Fitting a minibinder to a DUF370 protein

How do you cover a surface that is partly oily and partly polar? That was the problem posed by this site on a DUF370 domain-containing protein from Bacillaceae, where a strand and its neighboring helices displayed hydrophobic side chains among charges and backbone groups. Burying an oily patch generally pays, but a polar group taken away from water needs a new partner.

The target sequence was: MYVHVGDDVMIRSSEIIAILDKQTILDSEGMQEMLQRRKSESVNISNGIFKSLVITPTRMYLSPIAIATLKKKALNGVPING

The starting minibinder, 76 residues long, was: SKKLIALHFELPDIGAPPINIVVFVHSEKGAKEVRKGIKKLSKEAKKKKEYLAYKIIDFLYAFMAKQDMIEALLNQ

Structure prediction before any mutation:
Amino acid sequence: MYVHVGDDVMIRSSEIIAILDKQTILDSEGMQEMLQRRKSESVNISNGIFKSLVITPTRMYLSPIAIATLKKKALNGVPING
Amino acid sequence: SKKLIALHFELPDIGAPPINIVVFVHSEKGAKEVRKGIKKLSKEAKKKKEYLAYKIIDFLYAFMAKQDMIEALLNQ
Repeated sequence: MYVHVGDDVMIRSSEIIAILDKQTILDSEGMQEMLQRRKSESVNISNGIFKSLVITPTRMYLSPIAIATLKKKALNGVPING
Repeated sequence: SKKLIALHFELPDIGAPPINIVVFVHSEKGAKEVRKGIKKLSKEAKKKKEYLAYKIIDFLYAFMAKQDMIEALLNQ
């Protein structure tokens, strides 16, 4: 099953490791350092304004789509709580 | 058939807003391992006064790599 994460990018839902919201990234020095350390693995597909970070084994996508929307699409609308 | 399970965490981090993260796993066993690992990392980061955000991402990559290797062996 494929999930659209922005632009022309489709990824398999089974390849998604994690999704973080924009505020977790922007307001955390630890996340900023992580992104800088893994910059070569990241792809910005947000056209300047991103809402989430989608983490897969090979790439991290800066996505214009909100974390709640991507979670819903990946699960076909089945909510699960940690 | 594979099940996709989403785990939502809001985790305190030193000197930062809580980490809001959704983690995807492929089994109830995987879900238990992720919850246990994140709990351990959170406790250690607090004790050592380190950024939890950095440790969680490295943990998740390591966890996923381990799951991919097991899955490849089962599909031989």

Every structure and outcome here came from computer prediction, and none was tested in the laboratory.

At the outset, the binder's second strand paired with the target's, through backbone hydrogen bonds from binder Val22 and Phe24 to target Ile19 and Ile17. The binder's second helix lay across target Met31, Met34 and Ile17. Each design mutated the running best binder and was compared with it.

Design 1. For the Ala53Phe variant, the predicted binding affinity declined. In the binder's second helix, alanine had touched target Met31, whereas phenylalanine also reached target Leu20, Thr24, Gly30 and Met34. But binder Ile57 lost Met31, and binder Tyr61 lost both target Ile17 and its hydrogen bond to the backbone of target Thr56. The ring may have won its contacts by displacing its neighbors.

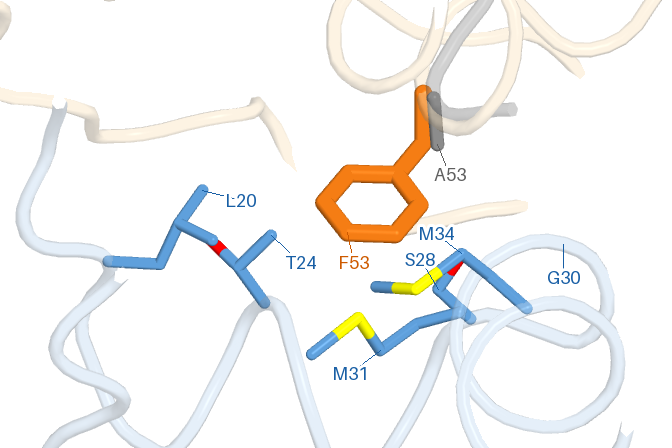
Ala53Phe is shown near target Leu20, Thr24, Met31 and Met34, with the old side chain gray, the new one orange and target residues blue. In every panel, a dashed line is a polar contact in that particular model; some don't hold up in repeat predictions, and the text doesn't count them.

Design 2. With Ile19Thr and Tyr54Trp, the modelled complex seemed more loosely bound. Threonine, on the binder's second strand, still met target Thr24, but nearby binder Ile21 lost target Ala18. On the helix, tryptophan rested against target Gly30 and Met34, which tyrosine had only grazed. Either mutation could have been responsible.

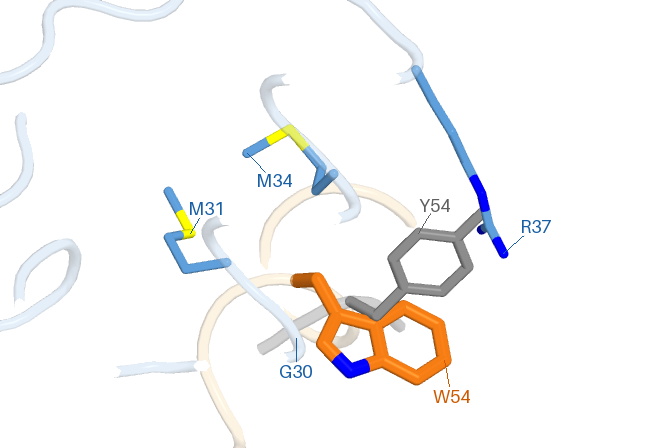
Tyr54Trp is shown with target Gly30, Met31, Met34 and Arg37.

Design 3. Leu7Met left the predicted affinity for the target about as it was. Neither side chain at this position in the binder's first strand made a lasting target contact, which probably explained the indifference, despite some shifts elsewhere. The starting design remained the running best.

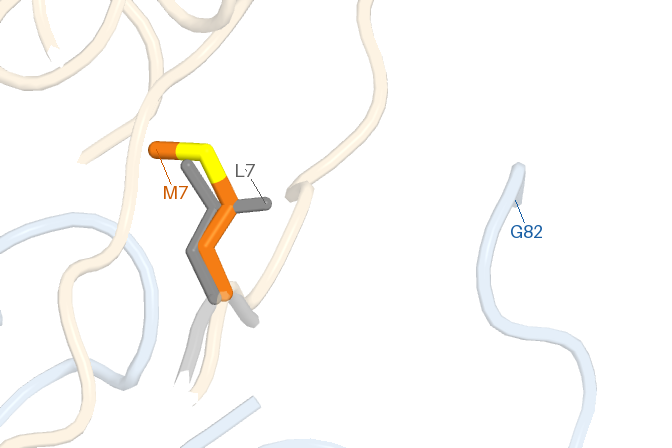
Leu7Met is shown with target Gly82.

Design 4. For the Asp58Glu variant, the computed affinity held steady. Aspartate on the binder's second helix had formed salt bridges with target Arg37 and Arg38, while the longer glutamate found no stable partner. Those bridges may have been worth little, as is common when water competes for the charges. The mutation was not kept.

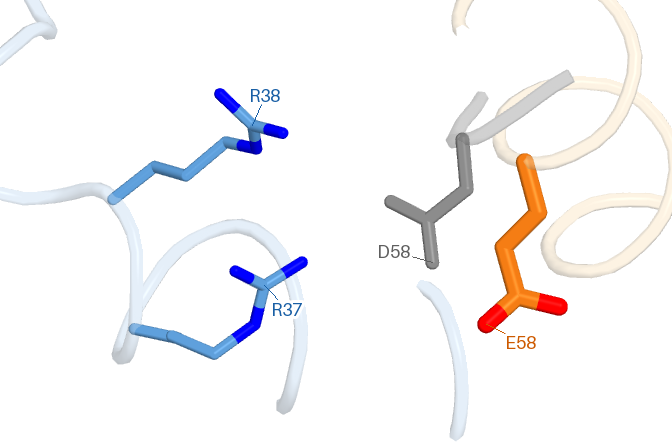
Asp58Glu is shown with target Arg37 and Arg38.

Design 5. With Ile21His and Arg35Thr, the complex was predicted to be far more loosely bound. Binder Ile21 had nestled against target Ala18 and Leu20, and Arg35, in the binder's first helix, had hydrogen-bonded to the backbone of target Gly82. The mutant could not be placed reliably on the target. Polar histidine on an oily patch was a plausible cause, though the loss of arginine could also have mattered.

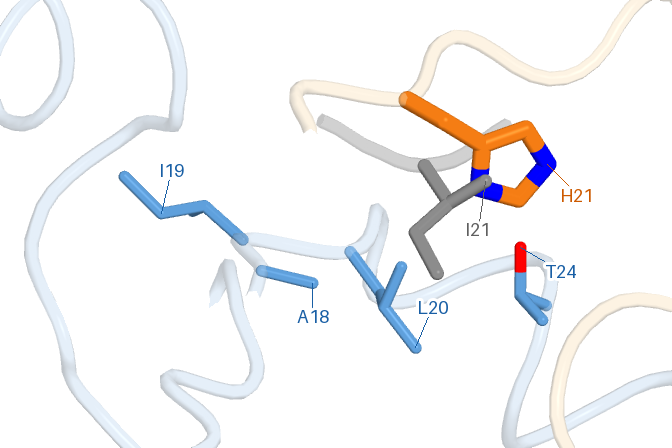
Ile21His is shown with target Ala18, Ile19, Leu20 and Thr24.

Design 6. Tyr54Pro improved the predicted affinity for the target. Tyrosine had merely brushed target Gly30, Met34 and Arg37, but proline settled against Gly30 and Met31. A glycine lets a partner approach closely, and proline is often tolerated near the beginning of a helix, so the compact ring may have suited both surfaces. Binder Asp58 lost its bridge to target Arg37, another hint that this bridge was dispensable. This design became the running best.

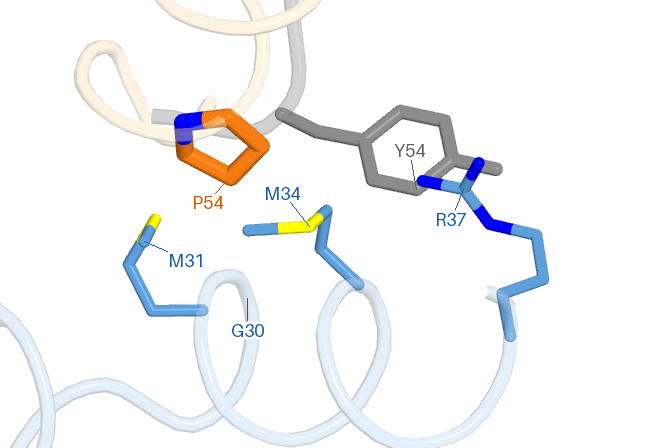
Tyr54Pro is shown with target Gly30, Met31, Met34 and Arg37.

Design 7. For the variant carrying Ala53Leu and Tyr61Glu, the predicted affinity declined. Leucine reached target Leu20, but binder Ile57 lost that same partner, echoing the trade seen with phenylalanine. Farther along the helix, glutamate formed a salt bridge with target Arg38 while giving up tyrosine's contacts with target Ile55, Thr56 and Pro57. Crowding, lost packing or both could have outweighed the new bridge.

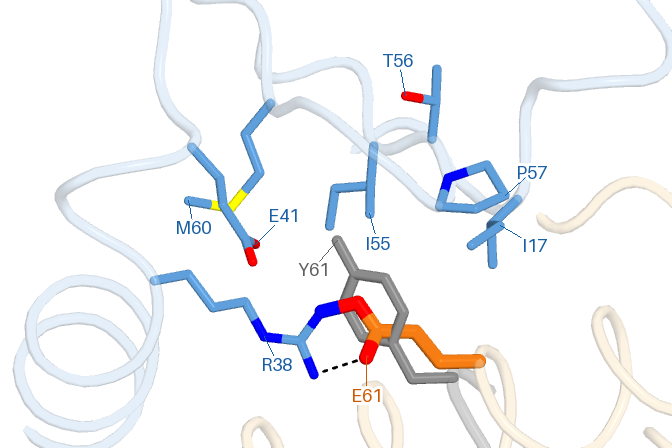
Tyr61Glu is shown with target Ile17, Arg38, Ile55, Thr56 and Pro57.

Design 8. With Ile19Phe and Phe24Trp, both on the binder's second strand, the modelled complex seemed looser. Position 19 stayed on target Thr24. Tryptophan added packing against target Ile17 and Lys71 but lost Leu75, and hydrogen bonds from binder Asn20 to target Thr24 and from binder His26 to target Ser14 disappeared. The added bulk may have unsettled both ends of the strand.

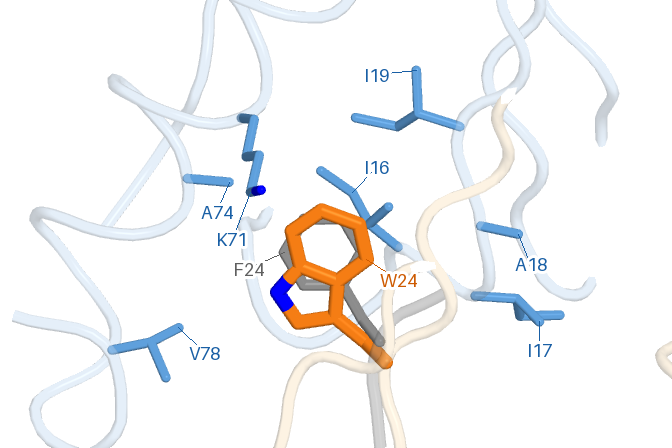
Phe24Trp is shown with target Ile16, Ile17, Ile19, Lys71 and Ala74.

Design 9. Val22Met together with Tyr61Phe weakened the computed affinity. Methionine preserved the backbone pairing with target Ile19 and the contact with Lys71, but lost target Ile67. Phenylalanine, lacking a hydroxyl, could not bond to the backbone of target Thr56, and it left target Ile17 and Pro57 for Met60. Each mutation gave something up, and their effects could not be separated.

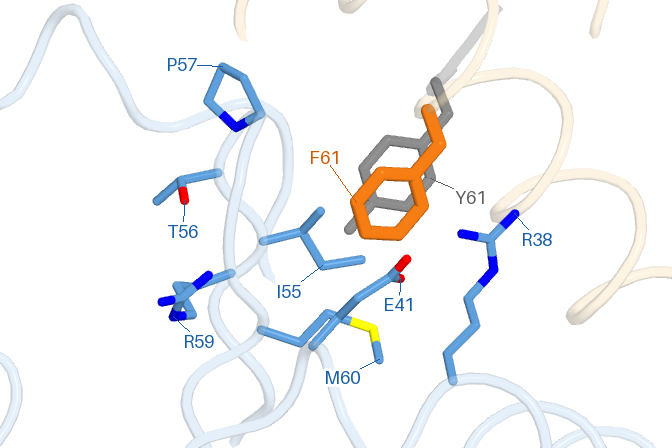
Tyr61Phe is shown with target Arg38, Ile55, Thr56, Pro57 and Met60.

Design 10. For the variant carrying Ile21Met and Tyr61Leu, the predicted affinity improved. Methionine kept target Leu20 but lost Ala18, and leucine only skimmed the target residues that tyrosine had engaged, including Arg38, Ile55 and Pro57. The contacts did not explain the gain, and neither mutation was tested alone. Both joined Pro54 in the running best.

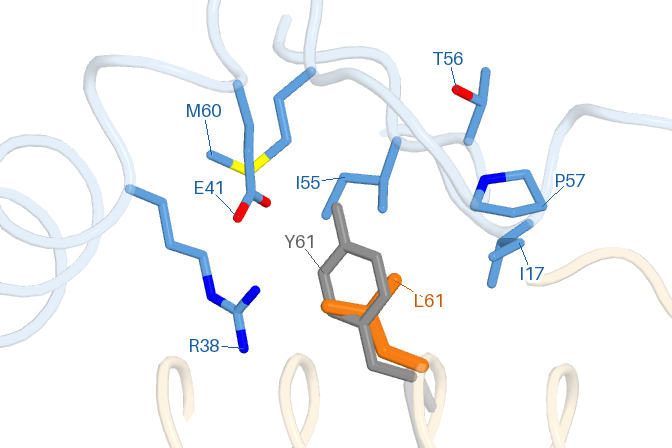
Tyr61Leu is shown with target Ile17, Arg38, Ile55, Thr56 and Pro57.

Design 11. With Ile57Val, the modelled complex seemed about as tightly bound. The shorter side chain on the binder's helix kept target Met31 and Met34 and exchanged target Leu20 for Ile55. This oily patch apparently accepted either branched hydrocarbon. Isoleucine stayed in the running best.

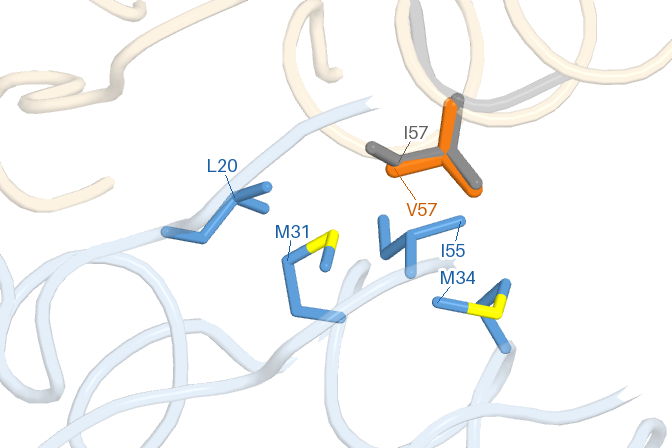
Ile57Val is shown with target Leu20, Met31, Met34 and Ile55.

Design 12. Leu60Ile weakened the predicted affinity for the target. Isoleucine retained target Ile17 and added Ala18, yet binder Leu4 lost target Leu75, and binder Pro17 lost target Gln23 and Ser28. Branching next to the backbone generally suits a helix less well, and here it may have altered how the whole binder sat.

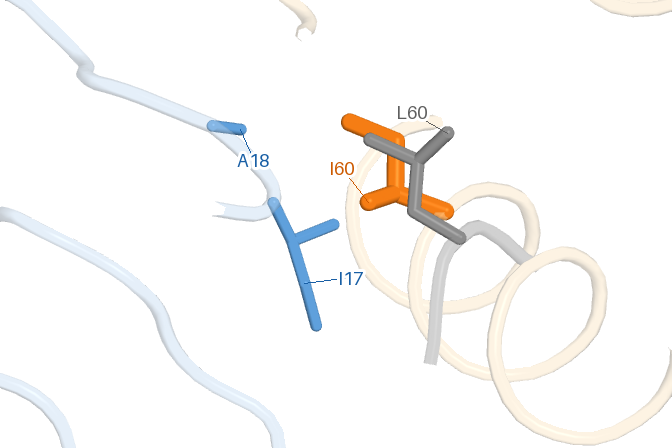
Leu60Ile is shown with target Ile17 and Ala18.

Design 13. For the Pro54Glu variant, the computed affinity declined. Glutamate touched target Met34 and formed a salt bridge with Arg37, but it also approached the negative charge of target Glu33 and abandoned proline's fit against Gly30 and Met31. The attraction probably failed to repay the repulsion and the lost packing.

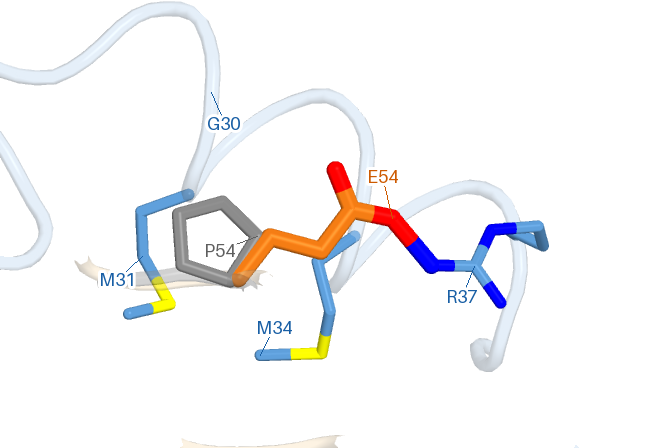
Pro54Glu is shown with target Gly30, Met31, Met34 and Arg37.

Design 14. With Phe24Ile and Ile57Gln, the modelled complex seemed far more loosely bound. On the binder's strand, isoleucine kept the backbone bond and target Ile16 but no longer reached target Ile19, Ala74 or Leu75. On the helix, polar glutamine held target Met34 while losing Leu20 and Met31. Thinning both hydrophobic patches at once likely caused the large drop, in unknown shares.

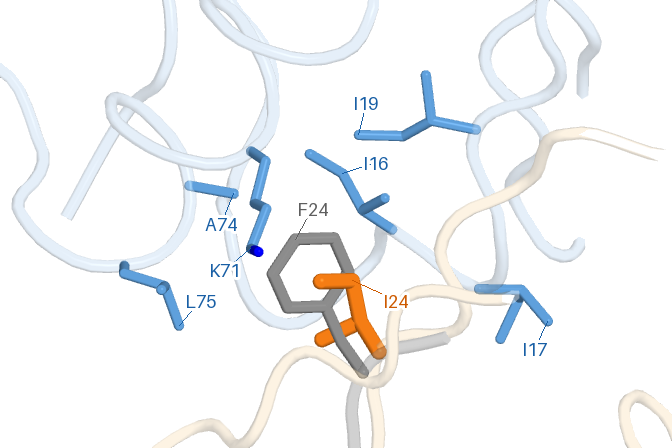
Phe24Ile is shown with target Ile16, Ile19, Ala74 and Leu75.

Design 15. Ile19Lys greatly weakened the predicted affinity. Locally it looked attractive, since lysine kept target Thr24, reached Gln23 and formed a salt bridge with Asp27. However, Pro17 in the adjoining binder loop lost its hold on target Gln23, Asp27 and Ser28. The long, charged side chain may have dislodged that loop.

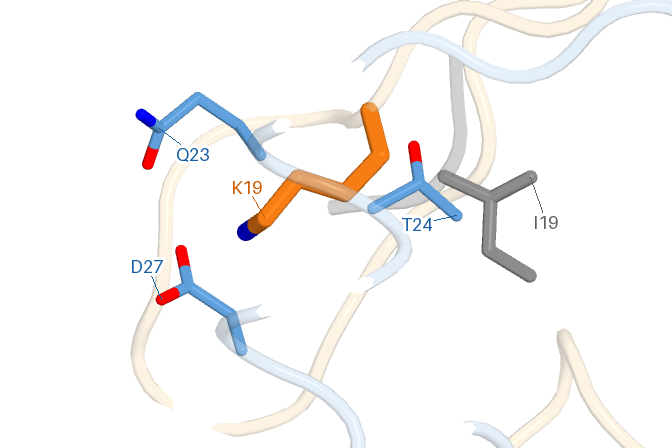
Ile19Lys is shown with target Gln23, Thr24 and Asp27.

Design 16. For the variant with Ile19Phe alone, the predicted affinity declined. The ring met target Thr24, as isoleucine had, and gained no new partner, while binder Pro17 lost target Ser28. Taken with the other substitutions here, this suggested a preference for isoleucine's oily, strand-friendly shape.

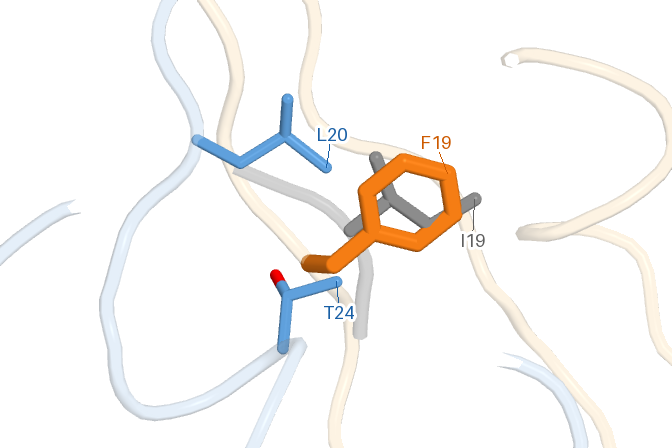
Ile19Phe is shown with target Leu20 and Thr24.

Design 17. With Met21Trp and Ile57Phe, the complex was predicted to be far looser. Binder Met21 and Ile57 had converged on target Leu20 from the strand and the helix, with Ile57 also covering target Met31 and Met34. No trustworthy arrangement emerged for the mutant, so there were no new contacts to inspect. The large rings may together have overfilled a shared space.

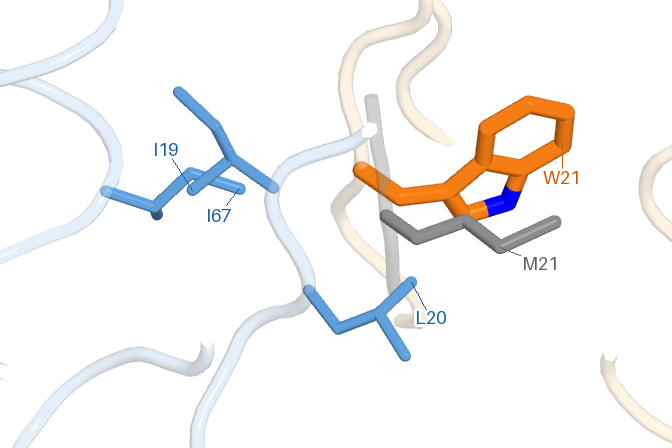
Met21Trp is shown with target Ile19, Leu20 and Ile67.

Design 18. Met64Arg improved the predicted affinity for the target. Methionine on the binder's second helix had leaned on target Ile17. Arginine preserved that contact and added hydrogen bonds to the backbone of target Ser14 and Ile16, while binder Leu4 gained target Ala74. Its hydrocarbon stem probably did methionine's job while its tip satisfied backbone carbonyls. The mutation was kept.

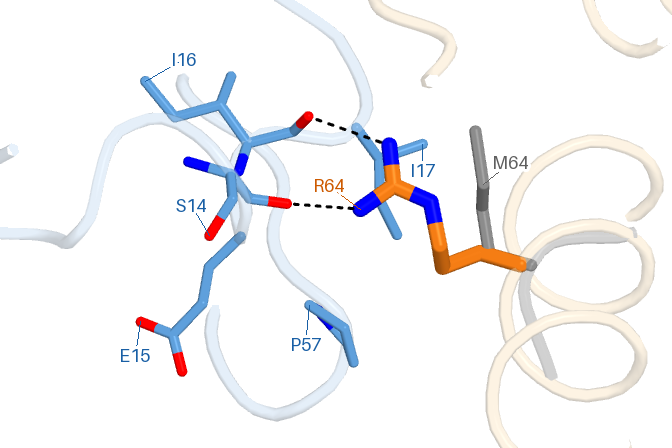
Met64Arg is shown with target Ser14, Glu15, Ile16 and Ile17.

That design was the best overall. It carried Ile21Met, Tyr54Pro, Tyr61Leu and Met64Arg, and was predicted to bind far better than the start.

Its sequence was: SKKLIALHFELPDIGAPPINMVVFVHSEKGAKEVRKGIKKLSKEAKKKKEYLAPKIIDFLLAFRAKQDMIEALLNQ

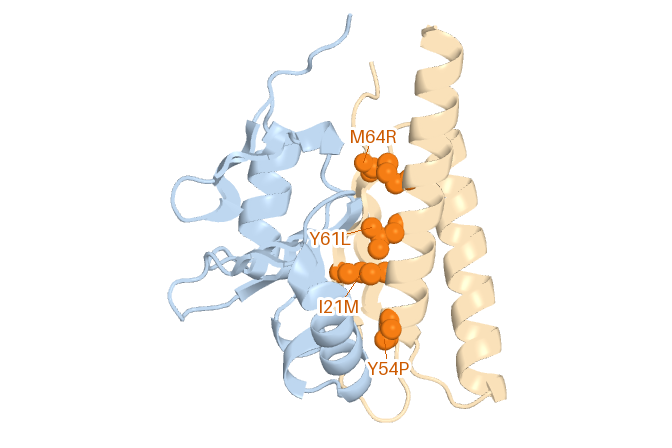
The whole final complex is shown with the target pale blue, the binder pale orange and the side chains that differ from the start as orange spheres.

So what did this target want from a binder? The predictions favored a paired strand surrounded by well-fitted hydrophobic side chains. Binder Asn20, Val22 and Phe24 supplied the backbone pairing, with Phe24 spanning target Ile16, Ile19, Ala74 and Leu75. Isoleucine was preferred at binder position 19, beside the Pro17 loop, and a medium-sized oily residue at position 21 covered target Leu20.

Along the binder's helix, the predictions favored a small alanine at 53, proline at 54, isoleucine or valine at 57, leucine at 60 and an arginine at 64 that reached the target's backbone. Leucine at 61 was favored in combination with methionine at 21. They argued against extra bulk at 19 and 53 and, less certainly because those mutations came in pairs, against large rings or polar groups at 21 and 57 or a change of size at 24. They also argued against trading existing packing for a salt bridge, since designs that made that exchange at 19, 54 or 61 were all predicted to bind more weakly.